# Side-chain changes in a minibinder against a THUMP domain-containing protein

The target, from a THUMP domain-containing protein of unclassified Bacteroidota: MKSVAFSSFYIKQLIKHYGSATLIDVLHSPFVFKLYNDCIKKNSNISLLEFIPQSSGYINKRIETILAKCIAQFPHSIHTDCIKEITPGVPFILKVTKNSSLKELNDVLLTAHNDSVCILRNMYHSPESAEYWNKVKKLESVTASVDLLFVGFVFVRKEQRKQEFRLRLF

The starting design, a 73-residue minibinder: SEIEDDIEQLYLMLVVALDQGDRDLFAEIAEALDYLINIKEEGDEDDEDTQYRIAYARRRIQELVEKLKESAQ

Computed backbone of the complex, before any changes:
Amino acid sequence: MKSVAFSSFYIKQLIKHYGSATLIDVLHSPFVFKLYNDCIKKNSNISLLEFIPQSSGYINKRIETILAKCIAQFPHSIHTDCIKEITPGVPFILKVTKNSSLKELNDVLLTAHNDSVCILRNMYHSPESAEYWNKVKKLESVTASVDLLFVGFVFVRKEQRKQEFRLRLF
Amino acid sequence: SEIEDDIEQLYLMLVVALDQGDRDLFAEIAEALDYLINIKEEGDEDDEDTQYRIAYARRRIQELVEKLKESAQ
């Protein structure tokens, strides 16, 4: 399991992310609204300030909890980090790695089942990874993207128009 | 690693400072975070000078935690 990769670049991205993150836009996407309520929304009342002394691995644990809820709730026949295992029309969860080309990813997404999802981690570790994330969000087949700063989701939901969502992880 | 734990702590502290609206404290935390990331990228953790710099950063973290608690009142 890869740990969260921290870098100075994240400081700038954190400011941008928290300055523009909003829940208002999810009201216009029943799918993203359900995703937020079922998988992303915090259930804990613990103040982040009180948790700081015990924070080792907190971000990764938060991400793994969200991912476990997504895996449990989204229909899928394939759960893989190997894009070659994807079968057209079969719902999948794909953990996107740096080895996946944009062309290859776009080709897979053009024939993806409506319930399929791609998951990216550490998108803002470097300017290069942030550019890749930005290009993935802009693929024509992607109709919803959810940016939590340290983890991102892209979907091909045919029932909605293209929209990018920026939400708080914590 | 211990230094990565310190870095994560500082990131969480940045979020707290943002939620409190304390721009000066946010800047202090961001500076400490940048300082510690540079140590991790440049330093040999077995080196005595690197260990001194890490210890300085940890004292700074403790000071900033106390400032965050005061700002929360």

The site was largely helical and hydrophobic. Binder helix 1 lay across the target's Phe6, Leu14, Tyr18, Leu48, Ile52 and Ile59, with binder Glu8 hydrogen-bonded to the target backbone from Gly57 to Ile59. Helix 2 covered the target's Ile11 and Ile15, while helix 3 reached its Leu49.

All structures here were computer models, and all effects on binding were predicted from them rather than measured.

## Round 1: Ile37Ala

With binder isoleucine 37 changed to alanine, predicted binding rose sharply. The isoleucine had rested on target Ser7, whereas the alanine sat against Ser8 and Ile11, so the smaller side chain probably let helix 2 settle more comfortably. Binder Glu4 also gained a hydrogen bond to the backbone of target Phe6, although binder Glu8 lost two backbone bonds. The alanine was carried forward.

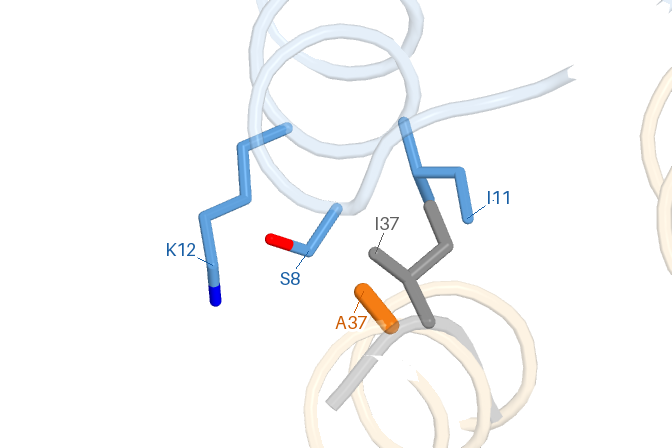
Isoleucine 37 (gray, overlaid on the new pose) to alanine (orange), with target Ser8, Ile11 and Lys12 in blue. In every panel, a dashed line is a polar contact in that particular model; the discussion ignores those that don't recur across predictions.

## Round 2: Val16Ala, Leu18Ala, Gly43Ser

Changing valine 16 to alanine, leucine 18 to alanine and glycine 43 to serine made predicted binding far worse. On helix 1, Val16 had covered target Leu48, and Leu18 target Tyr18 and Arg168; the alanines only grazed that surface. Loop position 43 made no lasting contact either way. Lost packing or a less flexible loop could have been responsible.

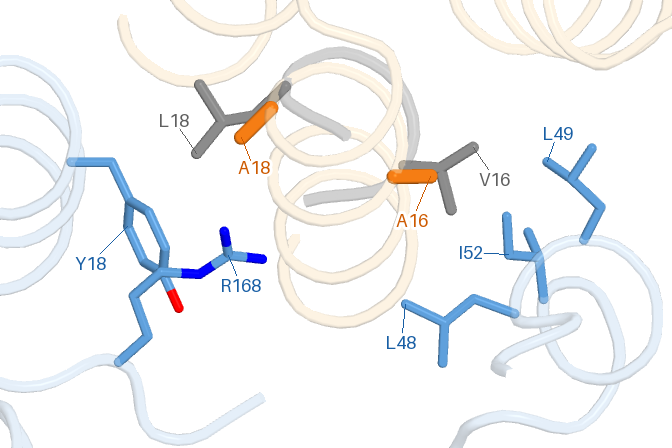
Valine 16 and leucine 18 to alanine, near target Tyr18, Leu48 and Arg168.

## Round 3: Ala30Gln, Asn38Ile, Ala72Arg

Bearing alanine 30 to glutamine, asparagine 38 to isoleucine and alanine 72 to arginine, the binder was predicted to bind much less strongly. Ala30 had sat against target Ile15, Asn38 had hydrogen-bonded to target Lys12, and Ala72 had brushed target Leu49. The variant could not be placed reliably, leaving no new contacts to explain the loss.

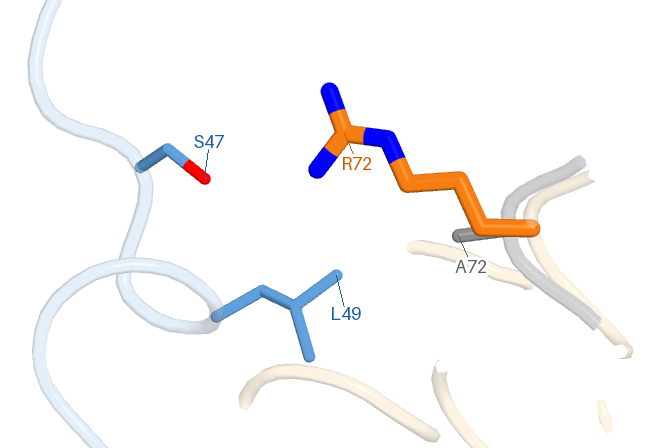
Alanine 72 to arginine, overlaid on the earlier pose beside target Ser47 and Leu49.

## Round 4: Glu4Leu, Leu18Met, Asp34Leu

With glutamate 4 to leucine, leucine 18 to methionine and aspartate 34 to leucine, modelled binding seemed weaker than for the best design so far. Leu4 lost the backbone hydrogen bond to target Phe6, and Met18 kept target Tyr18 but not Arg168. Leu34 traded a salt bridge with target Lys12 for packing against Ile11, Lys12 and Ile15, apparently too little compensation.

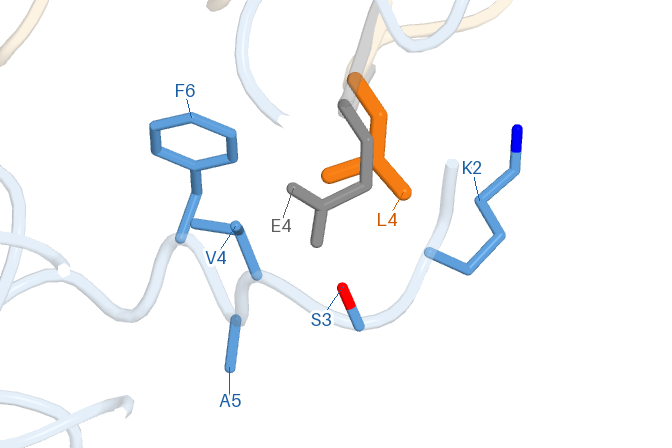
Glutamate 4 to leucine, beside target residues Lys2 through Phe6.

## Round 5: Glu4Pro, Phe26Arg, Lys40Glu

For predicted binding, glutamate 4 to proline, phenylalanine 26 to arginine and lysine 40 to glutamate were together highly detrimental. Binder Glu4 and Lys40 had both hydrogen-bonded to the backbone of target Phe6, and neither replacement did. The Phe26 ring had lain on target Tyr18 and Gly19, a patch presumably ill suited to charged arginine, which found no stable partner.

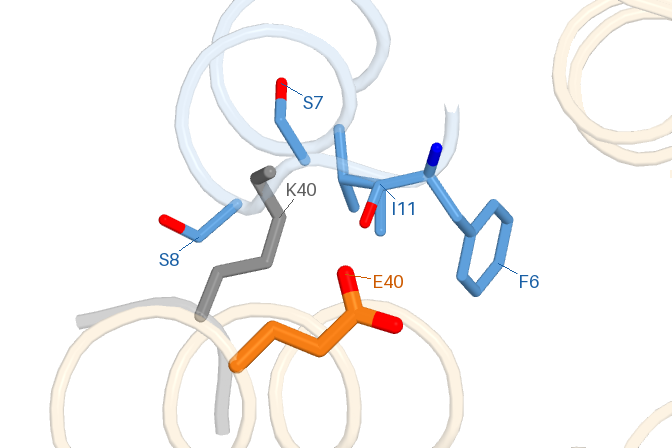
Lysine 40 (overlaid on the new pose) to glutamate, near target Phe6, Ser7 and Ser8.

## Round 6: Asp5Pro, Ala30Glu, Leu68Phe

Given aspartate 5 to proline, alanine 30 to glutamate and leucine 68 to phenylalanine, computed binding dropped steeply. Phe68 on helix 3 reached target Leu48, but Pro5 gave up a hydrogen bond to target Ser56, and Glu30 hardly met target Ile15. A proline in a helix and a carboxylate facing a hydrophobic side chain were both plausible liabilities.

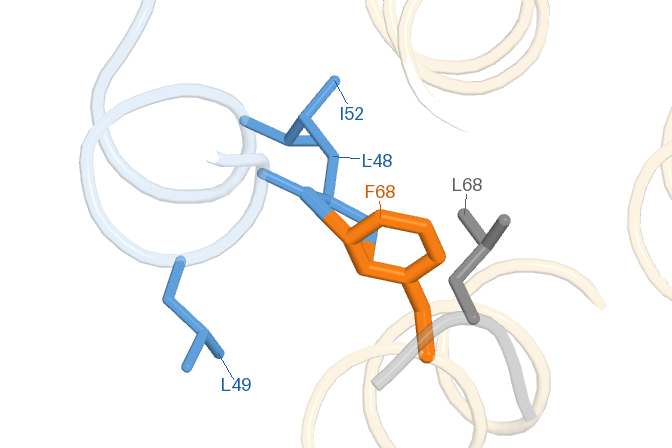
Leucine 68 to phenylalanine, near target Leu48, Leu49 and Ile52.

## Round 7: Tyr11Gln, Leu18Val, Phe26Met

Changing tyrosine 11 to glutamine, leucine 18 to valine and phenylalanine 26 to methionine left predicted binding about the same. Binder Tyr11 had nestled among target Leu14, Tyr18, Ile59, Phe150 and Phe170, hydrogen-bonding to Tyr18. In a shifted pose, Gln11 kept target Leu14 and Ile59 and bonded to Tyr10, while Val18 and Met26 met target Ile15. The new contacts may have offset the lost rings, but the changes were not kept.

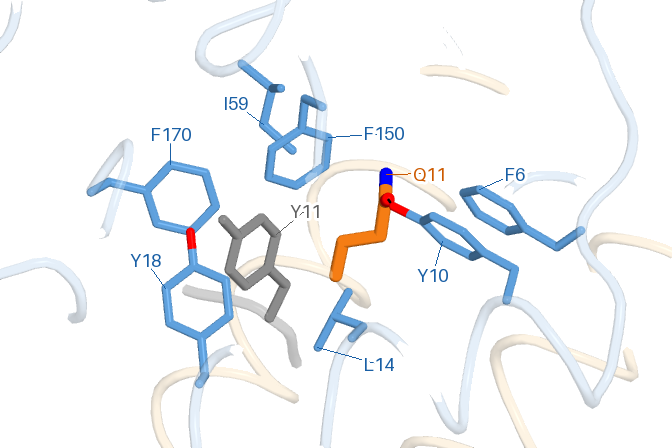
Tyrosine 11 to glutamine, among target Tyr10, Leu14, Tyr18 and Ile59.

## Round 8: Tyr11Thr, Asp19Val, Ala37Met

Carrying tyrosine 11 to threonine, aspartate 19 to valine and alanine 37 to methionine, the binder was expected to bind far less strongly. The pose moved again, and Thr11 bonded to target Tyr10 but lost Leu14 and Tyr18. Uncharged Val19 forfeited salt bridges to target Lys42 and Arg168. Met37 lost touch with target Ser8 and Ile11, consistent with there being little room at that spot.

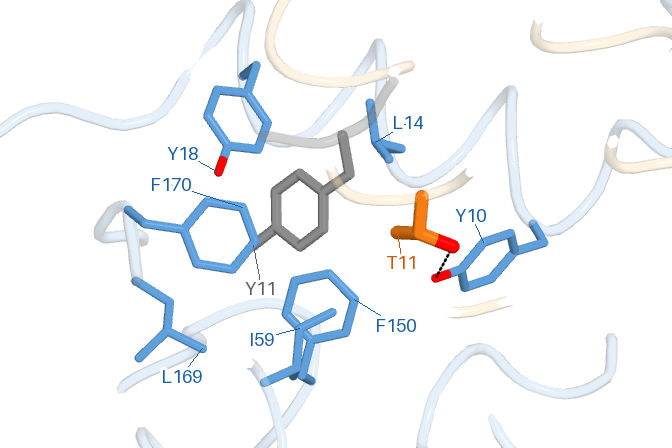
Tyrosine 11 to threonine, among target Tyr10, Ile59 and Phe150.

## Round 9: Leu12Arg, Phe26Val, Leu33Ser

With leucine 12 to arginine, phenylalanine 26 to valine and leucine 33 to serine, predicted affinity fell far below that of the best design so far. Leu12 had lain against target Ser55, Tyr58 and Phe170; in an altered pose, Arg12 instead bonded to the target backbone at Phe51, Ile52 and Gln54. Val26 lost target Tyr18 and Gly19, and Ser33 lost target Ile15. The hydrogen bonds apparently could not replace so much nonpolar packing.

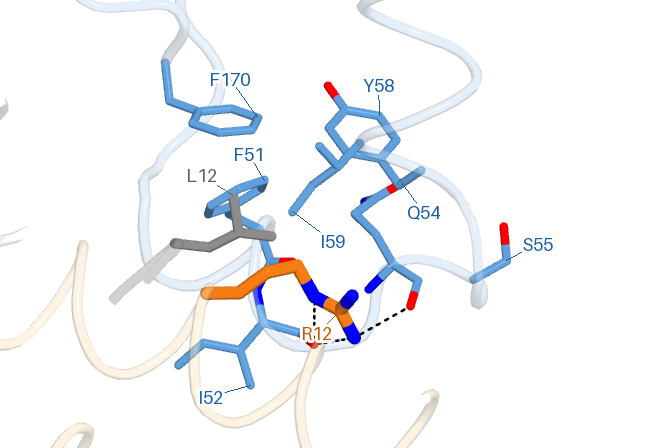
Leucine 12 to arginine, near target Phe51, Ile52, Gln54 and Tyr58.

## Round 10: Glu4Arg, Glu8Asp, Leu18Met

The combination of glutamate 4 to arginine, glutamate 8 to aspartate and leucine 18 to methionine was detrimental to modelled binding. Arg4 lost the bond to target Phe6. Asp8 bonded to target Ser56 instead of the Gly57 backbone, perhaps for lack of reach, and Met18 again missed target Arg168.

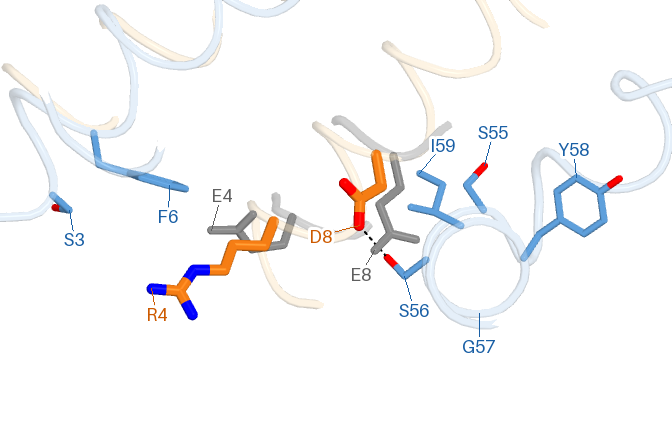
Glutamate 8 to aspartate and glutamate 4 to arginine, near target Phe6, Ser56 and Gly57.

## Round 11: Tyr11Leu, Leu18Asp, Asp34Glu

Given tyrosine 11 to leucine, leucine 18 to aspartate and aspartate 34 to glutamate, predicted binding dropped heavily. Leu11 kept target Leu14 and Ile59 but lost the tyrosine's aromatic neighbours and, unlike glutamine, offered no substitute hydrogen bond. Asp18 gained a salt bridge to target Arg168 but left Tyr18, while Glu34 exchanged the bridge to target Lys12 for contact with Ile15.

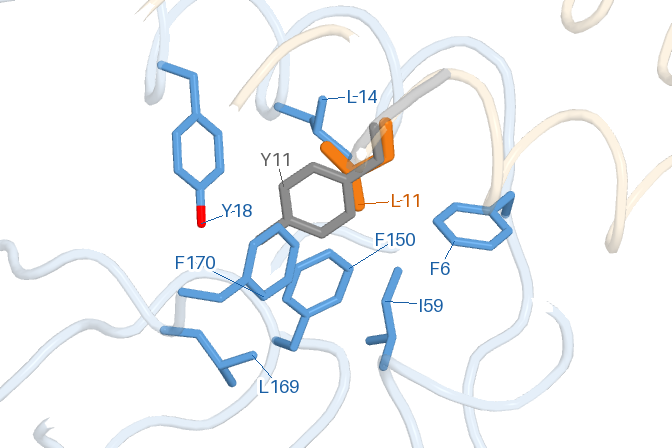
Tyrosine 11 to leucine, among target Leu14, Tyr18, Ile59 and Phe170.

## Round 12: Glu4Lys, Ala30Ser, Asp34Ala

Changing glutamate 4 to lysine, alanine 30 to serine and aspartate 34 to alanine made computed binding much worse. Lys4 let go of target Phe6, the more polar Ser30 only skimmed target Ile15, and Ala34 could not pair with target Lys12. Losses on both helices probably added up.

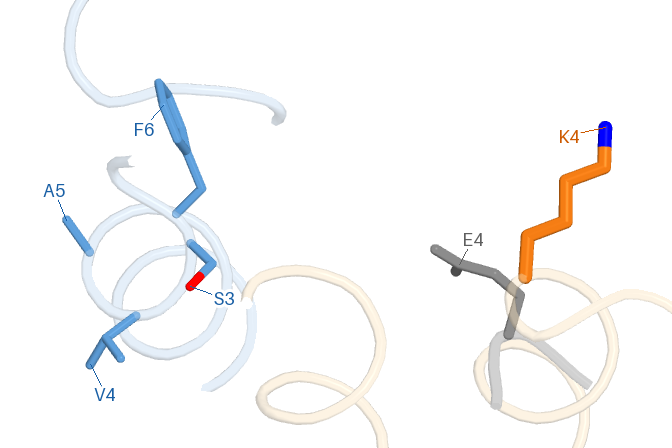
Glutamate 4 to lysine, beside target residues Ser3 through Phe6.

## Round 13: Val16Ala, Asp34Glu, Lys69Arg

Bearing valine 16 to alanine, aspartate 34 to glutamate and lysine 69 to arginine, the binder was predicted to bind more strongly. Ala16 left target Leu48 and merely brushed Leu49, Glu34 leaned on target Ile15 instead of pairing with Lys12, and position 69 had no persistent contact before or after. These contacts did not explain the gain. All three changes were carried forward, though two had appeared in losing combinations.

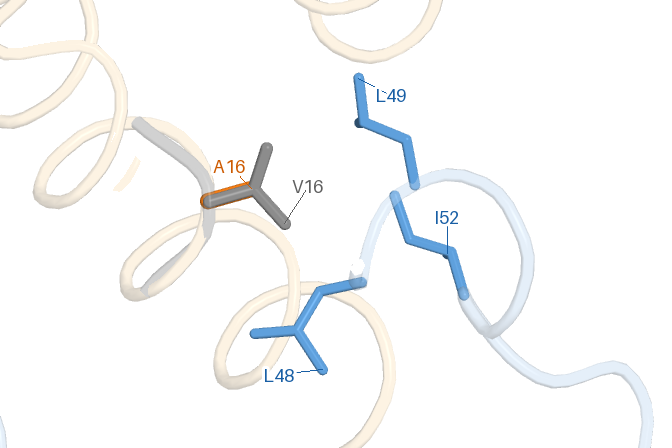
Valine 16 to alanine, near target Leu48, Leu49 and Ile52.

## Round 14: Asp5Glu, Val15Ile, Lys40Tyr

With aspartate 5 to glutamate, valine 15 to isoleucine and lysine 40 to tyrosine, modelled binding seemed far weaker than for the best design so far. Binder Ile15 added target Leu48 to the valine's partners, Tyr18 and Phe170. Tyr40 rested on target Phe6 without the lysine's backbone hydrogen bond, and Glu5 lost the bond that Asp5 had by then formed with target Ser3. Those polar losses may have outweighed the extra packing.

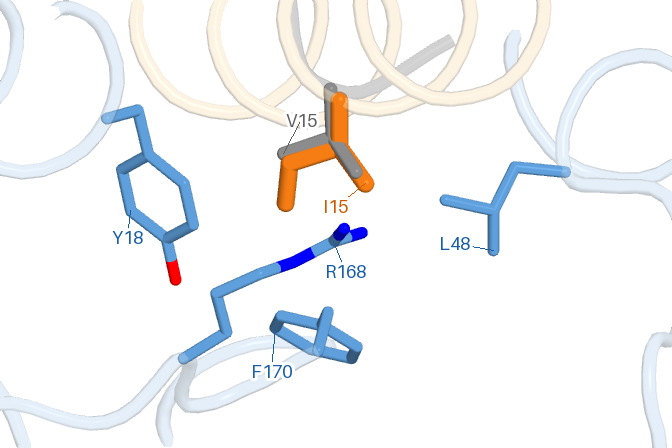
Valine 15 to isoleucine, among target Tyr18, Leu48 and Phe170.

## Round 15: Val15Ile, Leu18Ala, Lys40Tyr

For predicted binding, valine 15 to isoleucine, leucine 18 to alanine and lysine 40 to tyrosine were jointly beneficial, and all were kept. Binder Ile15 and Tyr40 made the same contacts as in round 14, and Ala18 still reached target Tyr18. The two variants differed only at binder positions 5 and 18, so the reversal came from keeping Asp5, trimming Leu18, or both.

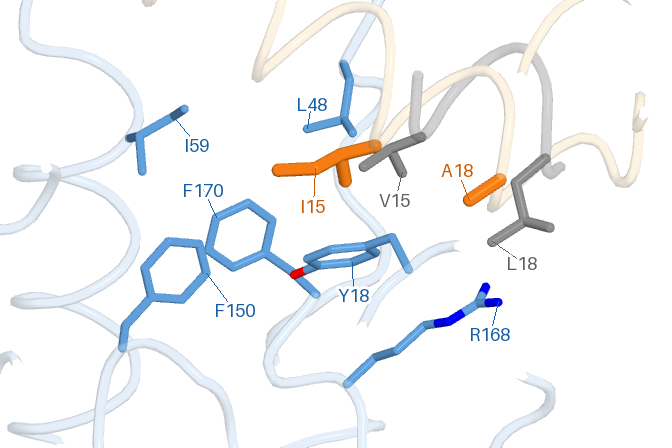
Valine 15 to isoleucine and leucine 18 to alanine, near target Tyr18, Leu48, Arg168 and Phe170.

## Round 16: Ile15Val, Phe26Met, Glu41Lys

Given isoleucine 15 to valine, phenylalanine 26 to methionine and glutamate 41 to lysine, predicted binding fell sharply. Binder Val15 lost target Phe170. Met26 only grazed target Ile15, where the ring had covered Ile15, Tyr18 and Gly19. Lys41 lost the glutamate's hydrogen bonds to target Ser8, plausibly because its charged amine cannot accept them. None of the changes was kept.

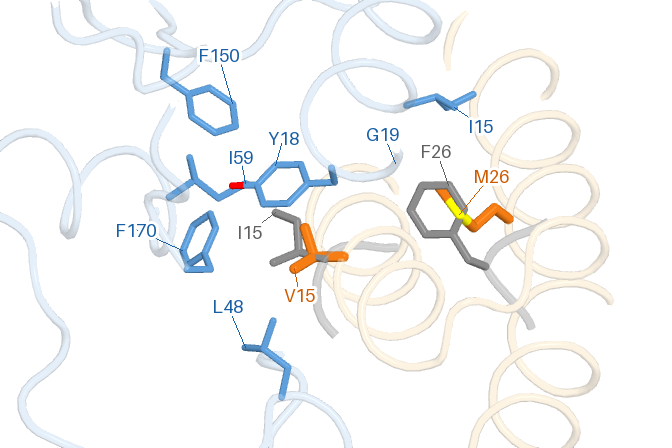
Isoleucine 15 to valine and phenylalanine 26 to methionine, near target Ile15, Tyr18, Gly19 and Phe170.

## The final design and what the target wants

The best design overall came from round 15 and was predicted to bind far better than the start, with a confidently modelled interface. It carried Ala37 from round 1; Ala16, Glu34 and Arg69 from round 13; and Ile15, Ala18 and Tyr40 from round 15.

Its sequence: SEIEDDIEQLYLMLIAAADQGDRDLFAEIAEALEYLANIYEEGDEDDEDTQYRIAYARRRIQELVEKLRESAQ

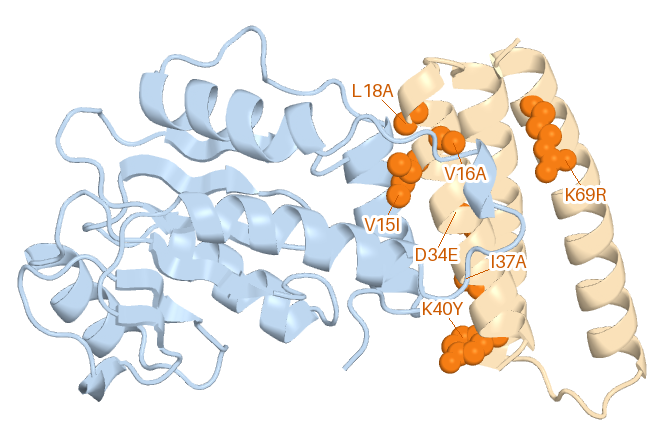
The final complex, with the target pale blue, the binder pale orange and the changed side chains as orange spheres.

The predictions favored a hydrophobic centre on helix 1: Tyr11 against target Tyr10, Leu14 and Ile59, Leu12 against target Leu48, Phe51, Ile52 and Tyr58, and Ile15 against target Tyr18, Leu48 and Phe170. Glutamine at binder position 11 was tolerated in one combination, and alanine sufficed at 16 and 18 in the final context. On helix 2, they favored aromatic Phe26, small Ala30 and aliphatic Leu33 over the target helix running from Ile11 to Gly19. Alanine at binder position 37 was the only change whose large predicted benefit was isolated.

Around that centre, the favored designs kept acidic side chains: in the final model, Glu4 met target Lys2, Asp5 target Ser56, Glu8 the backbone of target Gly57, and Glu41 target Ser8. The predictions disfavored combinations that put proline early in helix 1, a positive charge at binder positions 4, 12, 26 or 41, or a polar side chain at 30 or 33. Because those changes came in groups, each warning remained an inference.